An aspartate in a loop of the Flammeovirga 8-oxo-dGTP diphosphatase was the focus of this site, drawing polar contacts from both chains of the starting antibody Fv.

Target sequence: MTTKQLLQVATAVIINPDSPEEFLLAKRPLDRHLGGQWEFAGGKIEEGEDPEHAIVRELKEEFDIEVEVINKVCQHVYHYPEVSLDLHTFRVKIVSGDIKLLEHDAAVWVSKNEVETYLLASSNHEILQHI

Starting Fv: VH: EVQLQQSGTVLARPGASVKMSCEASGYTSTLRGLHWLKKRPGQGLEWIGTIYPYDGRTSYNQRFKGKAKLTAVTSTSTAYMELSSLTNEDSAVYYCTRYSYGYYDPRLTAYWGQGTTLTVSS VL: DIQMTQTTSSLSASLGDRVTISCRASQDIKKYLTWYQQKPDGTVKLLIYYASSLGSGVPSRFSGSGSGTDYSLTISNLEQEDVANYFCQQNYKSPKTFGGGTKLEIK

Structure prediction before any mutation:
Amino acid sequence: MTTKQLLQVATAVIINPDSPEEFLLAKRPLDRHLGGQWEFAGGKIEEGEDPEHAIVRELKEEFDIEVEVINKVCQHVYHYPEVSLDLHTFRVKIVSGDIKLLEHDAAVWVSKNEVETYLLASSNHEILQHI
Amino acid sequence: EVQLQQSGTVLARPGASVKMSCEASGYTSTLRGLHWLKKRPGQGLEWIGTIYPYDGRTSYNQRFKGKAKLTAVTSTSTAYMELSSLTNEDSAVYYCTRYSYGYYDPRLTAYWGQGTTLTVSS
Amino acid sequence: DIQMTQTTSSLSASLGDRVTISCRASQDIKKYLTWYQQKPDGTVKLLIYYASSLGSGVPSRFSGSGSGTDYSLTISNLEQEDVANYFCQQNYKSPKTFGGGTKLEIK
């Protein structure tokens, strides 16, 4: 029995450039862990990587967009049975590019109140209290 | 480069309804909103609402709920605005606009249609 | 509704001048402020977004600044092509609202 690791993850509150009170939710691919759930997009922070760099890199990889970090929203730990996540959440604005769904099955712009109608990944619920 | 082509001038009587169009040409992202604006002489611009063509979702200025209805047909890249129960206050130039990104300089830009003039008279 | 005020409705300046156009919001708009240029032929160009970020193809002699409720557009080294109406827009909260505009004339 091994000690459960704490994975470093960056996540983004991507502001809708057409309506800044809204942000992006993206649907995880059906063939991945927790597939079909909606999330604030992001990914693993690589060894030695600054969390702000990680979110900029991940959003380029996942959506082909250039972003700037506006501010840090929160940081929280979430415990799944098999893994724990230390989520670093940043508010970002798109400075270039149109969103392309390179890794996600779908995306929607939502307000905070509309999030309740989506099956949100369990680790992401804490983010709602800070936006 | 994106161009927005709006339908022609409309003359209408009070109480009627009219429907105007905004057709996009060139490359456009379906996740961007298309915005409708009203401009009356001597008045500033007013935002009517936004439609997101990819799922048809709309967001309206409360002042125009019940007055304006926004729709879009993705296959023809055309958005529509219907104005109902027309009064003299609806006489204006109406614009459609959207944000995009430049071809050579990929930073944010905006495209505006040429405007549709609506005149409501008895 | 958030009111956007441009107190100067027209402005006259000379070629090469530096001019500043102001825009005030009735409440904090968190830098979600856009500047537009409408030329006499009616064409509209986005100059500045998010208070200070240059739009595509916009010369660096245009700059934006401000936060909270007070925002400014600065045009350095004024050129004849800068004759236009300049207006601000907030898109922080619905409904989106616009300033009344400032018409810039040369000479």
């Amino acid at each position: 029995m091994t000690t459960k690791q704490l994975l470093q993850v960056a996540t983004a509150v991507i502001i809708n450039p057409d309506s800044p009170e809204e942000f992006l939710l993206a649907k995880r691919p059906l063939d991945r862990h927790l597939g079909g759930q909606w999330e604030f997009a992001g990914g693993k922070i690589e060894e030695g990587e600054d969390p702000e760099h990680a979110i900029v890199r991940e959003l380029k990889e996942e959506f082909d967009i250039e972003v700037e970090v506006i501010n840090k929203v929160c940081q929280h730990v979430y415990h799944y049975p098999e893994v724990s996540l230390d989520l670093h959440t940043f508010r970002v604005k798109i400075v270039s590019g149109d969103i392309k769904l390179l890794e996600h099955d779908a995306a929607v712009w939502v307000s905070k109140n509309e999030v309740e109608t989506y099956l949100l990944a369990s680790s992401n619920h804490e983010i709602l209290q800070h936006i | 480069e994106v161009q927005l082509q709006q339908s022609g001038t409309v003359l209408a009587r009070p109480g009627a309804s009219v429907k105007m169009s905004c057709e996009a040409s060139g490359y456009t992202s379906t996740l961007r909103g298309l915005h409708w604006l009203k401009k009356r002489p001597g008045q500033g611009l007013e935002w009517i609402g936004t439609i997101y063509p990819y799922d048809g979702r709309t967001s309206y200025n409360q002042r125009f709920k019940g007055k304006a209805k926004l729709t879009a047909v993705t296959s023809t890249s055309t958005a529509y605005m219907e104005l109902s129960s027309l009064t003299n206050e609806d006489s204006a130039v109406y614009y459609c606009t959207r944000y995009s990104y430049g071809y050579y300089d990929p930073r944010l830009t905006a495209y505006w249609g040429q405007g549709t003039t609506l005149t409501v008279s008895s | 509704d958030i009111q956007m005020t441009q107190t100067t409705s027209s402005l006259s300046a000379s070629l090469g001048d530096r001019v500043t156009i102001s825009c005030r919001a009735s409440q904090d708009i968190k830098k979600y402020l856009t500047w537009y240029q409408q030329k006499p032929d009616g064409t509209v160009k986005l100059l500045i977004y998010y208070a200070s970020s240059l739009g595509s193809g916009v010369p660096s002699r245009f700059s934006g600044s401000g936060s909270g409720t007070d925002y400014s557009l600065t045009i350095s080294n004024l050129e004849q092509e800068d004759v236009a109406n300049y207006f601000c827009q907030q898109n922080y909260k619905s409904p989106k609202t616009f300033g009344g505009g400032t018409k810039l004339e040369i000479k």

That aspartate, target D18, was held by VH R32, G33, H35 and Y52 and by VL K96. The site also took in target K93 to I99 and W109. Antibody residues are labelled VH or VL and numbered sequentially along each chain. All structures and effects came from comparing computed models, and none was measured. Each mutant was built on the best design so far, called the template.

## Mutant 1

Y to F at VH position 101 was predicted to stabilize the complex greatly. The tyrosine had rested against target S96 and G97. Phenylalanine also reached target I94 and V95 and made a backbone hydrogen bond to D98. Losing the hydroxyl probably let the ring settle closer along this strand. This mutant became the template.

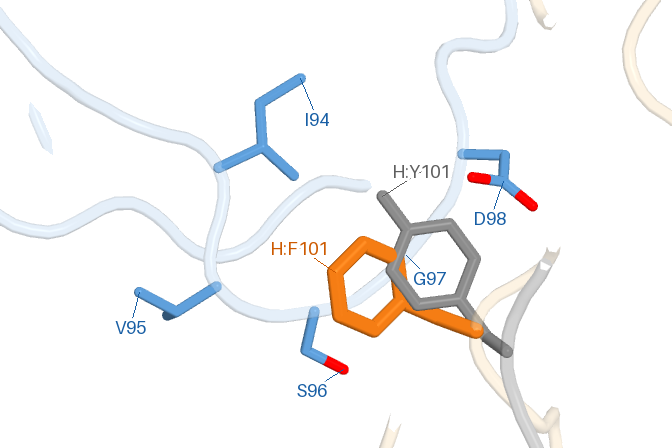
Y (gray) to F (orange) at VH position 101, with target I94 to D98 in blue. Dashes in these pictures mark polar contacts in a single prediction; the description keeps to bonds found in a majority of the models.

## Mutant 2

G to D at VH position 33 was strongly disfavored by the calculation. The glycine backbone had hydrogen-bonded to target D18, whereas the mutant could not be placed reliably. The added carboxylate probably crowded and repelled that aspartate.

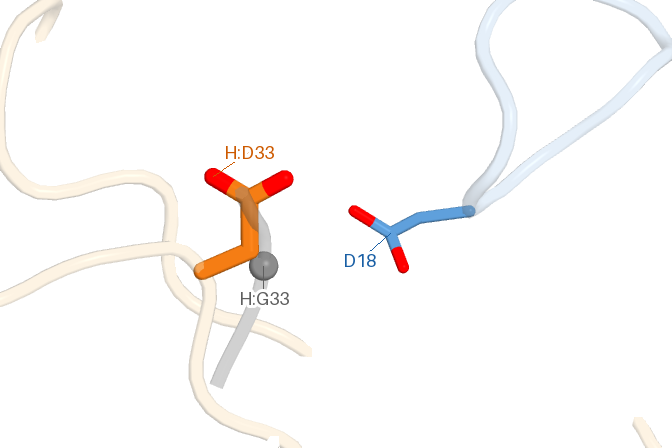
G to D at VH position 33, overlaid on the template's pose beside target D18.

## Mutant 3

With R to Q at VH position 57, F to I at VH 101, N to L at VL 91 and S to T at VL 94, the modelled interface deteriorated sharply. No dependable arrangement emerged. Losing the VH R57 salt bridge to target E22 or the VH F101 ring could have been responsible, but neither was isolated here.

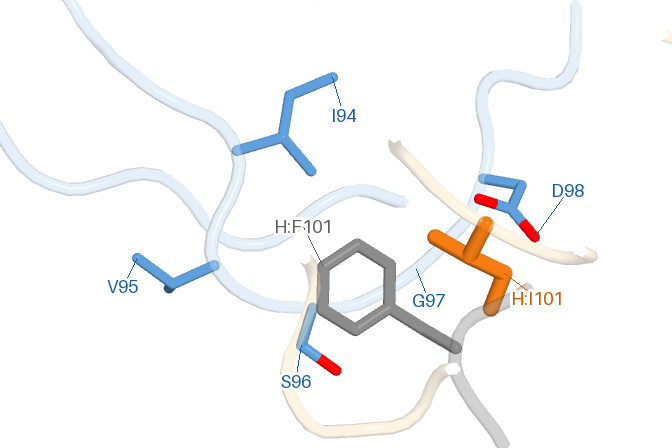
F to I at VH position 101, overlaid on the template's pose beside target I94 to D98.

## Mutant 4

In VH, R to L at position 57, F to H at 101 and P to Q at 106 were predicted to destabilize the complex severely. The new contacts were uncertain. Leucine could not pair with target E22, and polar histidine may have suited target I94 and V95 poorly.

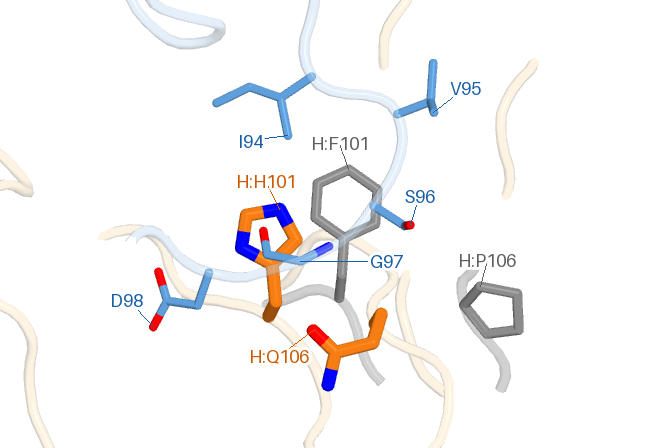
F to H at VH position 101 and P to Q at VH 106, with target I94 to D98.

## Mutant 5

The calculation strongly disfavored Y to L at VH position 54. Tyrosine had leaned on target V108 and hydrogen-bonded to the W109 backbone. Leucine kept no lasting contact, and VH R32 also lost its packing against target D98. The position appeared to need tyrosine's reach, its hydroxyl or both.

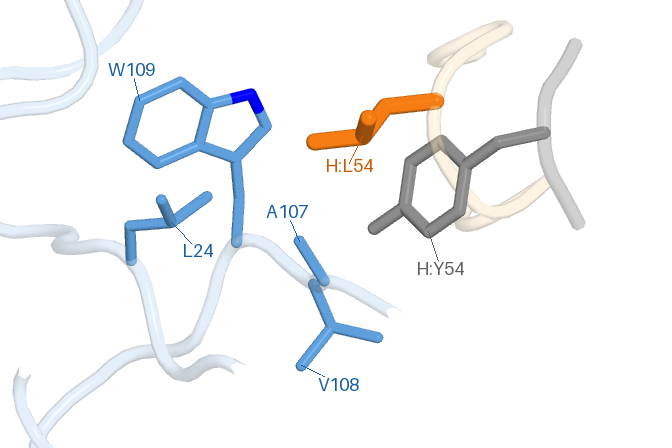
Y to L at VH position 54, with target A107, V108 and W109.

## Mutant 6

After R to G at VH position 57, the modelled interface deteriorated greatly. The salt bridge to target E22 was gone, and the Fv had no reliable placement. This single mutation suggested that the charge pair mattered, although glycine may also have loosened the loop.

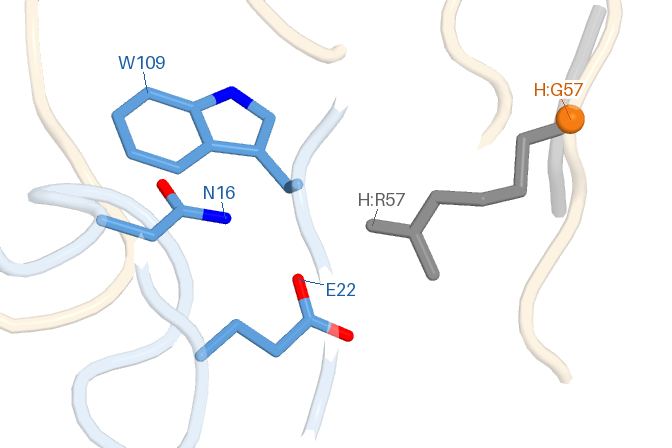
R to G at VH position 57, overlaid on the template's pose beside target N16, E22 and W109.

## Mutant 7

L to Y at VH position 31 was predicted to stabilize the complex. Tyrosine kept leucine's contact with target I99 and its backbone hydrogen bond to W109, adding packing against A107 and W109 and a hydrogen bond to the A107 backbone. These gains from a larger, polar-tipped side chain apparently outweighed the loss of VH R32 and S100 contacts with target D98. This became the template.

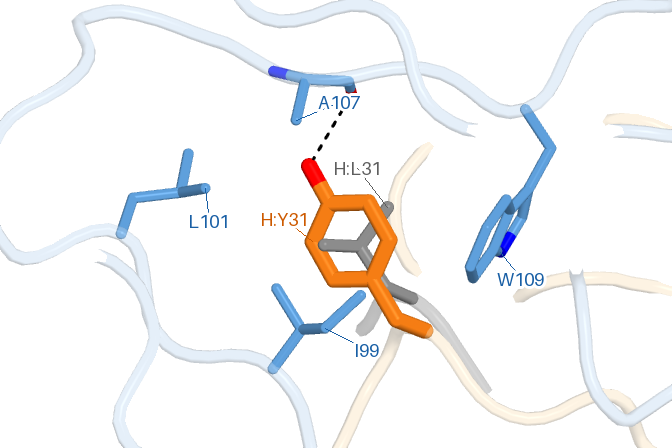
L to Y at VH position 31, with target I99, L101, A107 and W109.

## Mutant 8

Y to L at VH position 31, F to Y at VH 101, P to S at VH 106 and Y to S at VL 32 were heavily disfavored by the calculation. No trustworthy model resulted. The set undid both earlier gains and removed a ring from target P20, so several losses may have combined.

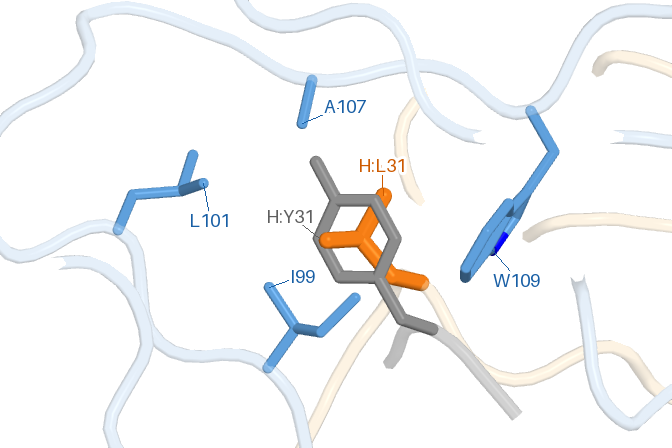
Y to L at VH position 31, with target I99, L101, A107 and W109.

## Mutant 9

In VH, Y to K at position 52, Y to T at 54 and R to L at 57 were predicted to destabilize the complex greatly. The old side chains had hydrogen-bonded to target N16 and the W109 backbone and paired with E22. Removing them together probably explained why no clear binding mode remained.

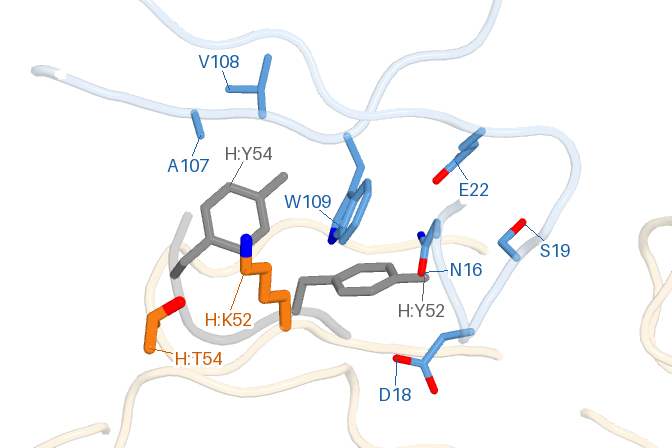
Y to K at VH position 52 and Y to T at VH 54, overlaid on the template's pose beside target N16, D18 and W109.

## Mutant 10

With R to M at VH position 32, G to D at VH 33, Y to N at VH 52 and N to K at VL 91, the modelled interface deteriorated severely. The original residues had gripped target N16 to D18, while their replacements could not be located confidently. Trading positive for negative charge beside target D18 was a plausible cause.

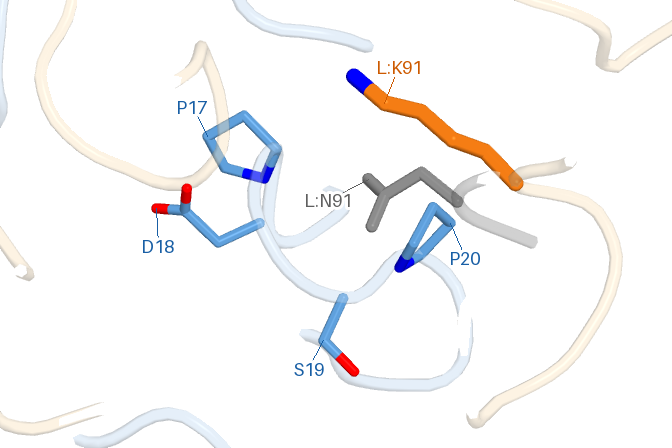
N to K at VL position 91, overlaid on the template's pose beside target P17 to P20.

## Mutant 11

P to N at VH position 106 left predicted stability essentially unchanged. Proline had only grazed target V95 and S96, whereas asparagine lay against S96 and hydrogen-bonded to it. The contacts did not explain why this brought no gain, and the template kept proline.

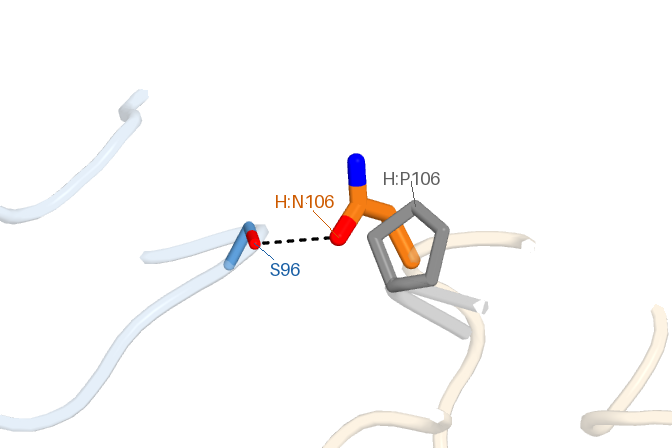
P to N at VH position 106, with target S96.

## Mutant 12

R to Y at VH position 32, together with Y to W at VL 32, Y to I at VL 50 and N to I at VL 91, was strongly disfavored by the calculation. The mutant's orientation was uncertain. It may have suffered without the VH R32 salt bridge to target D18 or the VL Y50 ring against target K93.

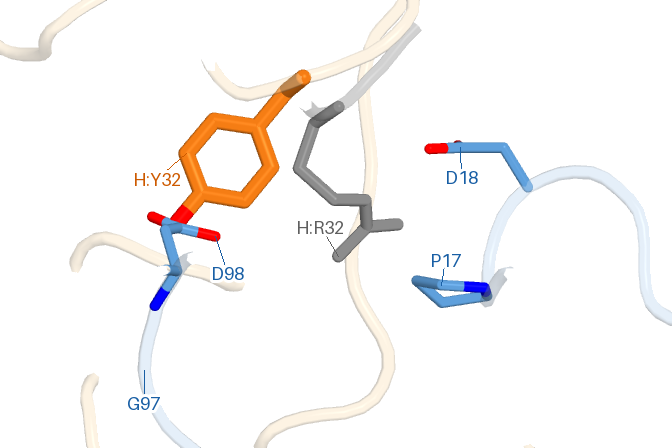
R to Y at VH position 32, overlaid on the template's pose beside target P17, D18 and D98.

## Mutant 13

With I to V at position 29, Y to W at 32 and N to I at 91, all in VL, the modelled interface improved. Where tyrosine had met target P20, tryptophan covered I15 and K93 as well. VL I91 exchanged a hydrogen bond to the target P17 backbone for contact with P20, while VL V29 made no steady contact. Broader nonpolar coverage probably helped, though no mutation was tested alone.

This became the template. Because mutant 12 also carried VL W32 and I91, its result more likely arose at VH 32 or VL 50.

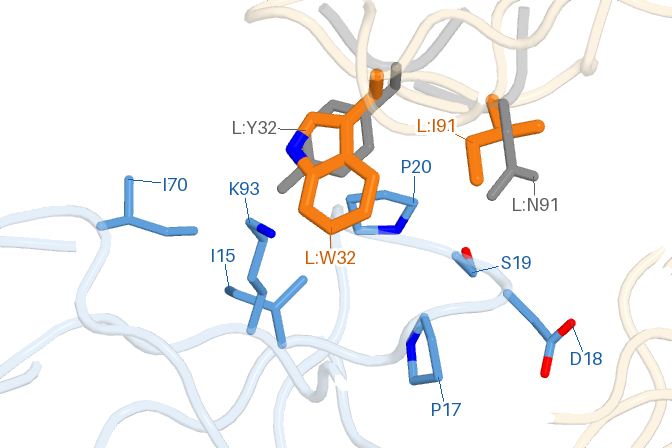
Y to W at VL position 32 and N to I at VL 91, with target I15, P17, P20 and K93.

## Mutant 14

T to P at VH position 30, L to M at VH 34, P to G at VH 106 and K to D at VL 30 were favored by the calculation. VH G106 made a backbone hydrogen bond to target S96, perhaps helped by glycine's flexibility. VH P30 lost threonine's backbone bond to target D98, and the other two positions still lacked steady contacts.

Elsewhere, VH S29 gained a hydrogen bond to the target I99 backbone, VH Y31 reached target L101, and VH R32 returned to target D98. The credit could not be divided, and all four mutations entered the template.

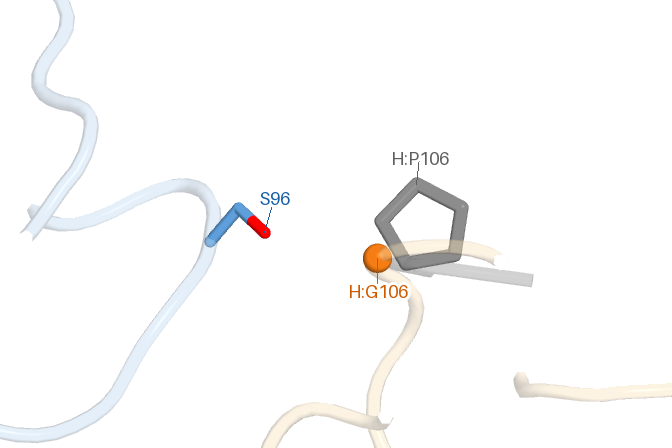
P to G at VH position 106, with target S96.

## Mutant 15

S to Y at VH position 29, G to K at VH 33 and W to H at VL 32 were predicted to destabilize the complex greatly. No convincing placement was found. The larger VH side chains may have crowded target D98 and D18, while histidine offered less surface to target I15, P20 and K93.

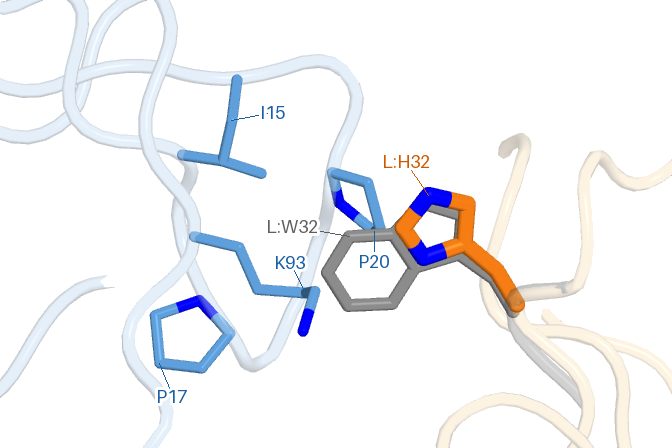
W to H at VL position 32, overlaid on the template's pose beside target I15, P20 and K93.

## Mutant 16

After S to G at position 29, Y to F at 52 and Y to G at 99, all in VH, the modelled interface deteriorated. VH F52 still touched target N16, D18 and W109 but lost the hydrogen bond to N16. VH G29 lost the bond to the target I99 backbone, and VH G99 gave up only faint contacts. VH Y31 and R32 also let go of target L101 and D98, respectively. The missing polar contacts probably contributed, and the template was retained.

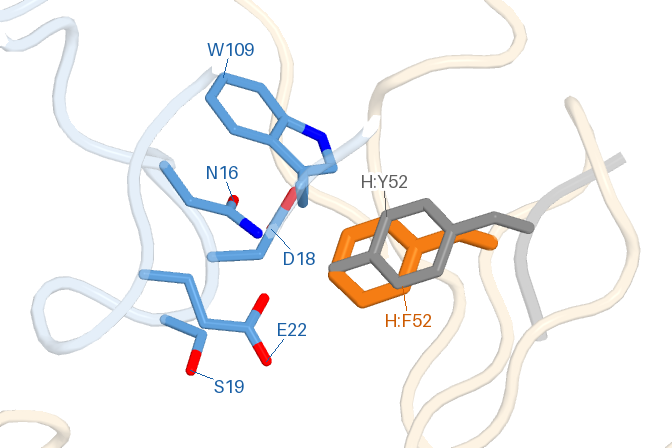
Y to F at VH position 52, with target N16, D18 and W109.

## What the predictions favored

Mutant 14 was the best design overall, with a complex predicted to be far more stable than the starting one. It carried VH P30, Y31, M34, F101 and G106, plus VL V29, D30, W32 and I91.

Final Fv: VH: EVQLQQSGTVLARPGASVKMSCEASGYTSPYRGMHWLKKRPGQGLEWIGTIYPYDGRTSYNQRFKGKAKLTAVTSTSTAYMELSSLTNEDSAVYYCTRYSFGYYDGRLTAYWGQGTTLTVSS VL: DIQMTQTTSSLSASLGDRVTISCRASQDVDKWLTWYQQKPDGTVKLLIYYASSLGSGVPSRFSGSGSGTDYSLTISNLEQEDVANYFCQQIYKSPKTFGGGTKLEIK

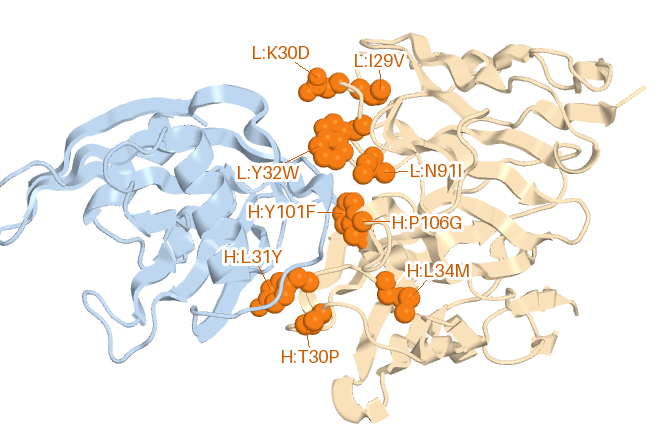
The final complex, with the target pale blue, the Fv pale orange and side chains that differ from the start as orange spheres.

The predictions favored a polar grip on the target's acidic loop: VH R32 and H35 on D18, VH Y52 on N16 and VH R57 available for E22, with glycine at VH 33. Around it they favored aromatic rings on the target's strands, with VH F101 along I94 to G97 and VH Y31 and Y54 hydrogen-bonding to the backbone of A107 and W109. Nonpolar VL W32 and I91 around target P20 were favored in combination.

Designs fared worse in the calculation with a charged side chain at VH 33, a hydroxyl on the VH 101 ring, leucine for tyrosine at VH 31 or 54, or no arginine at VH 57. Replacing VH R32 or Y52 also looked risky, though both were changed only alongside other mutations.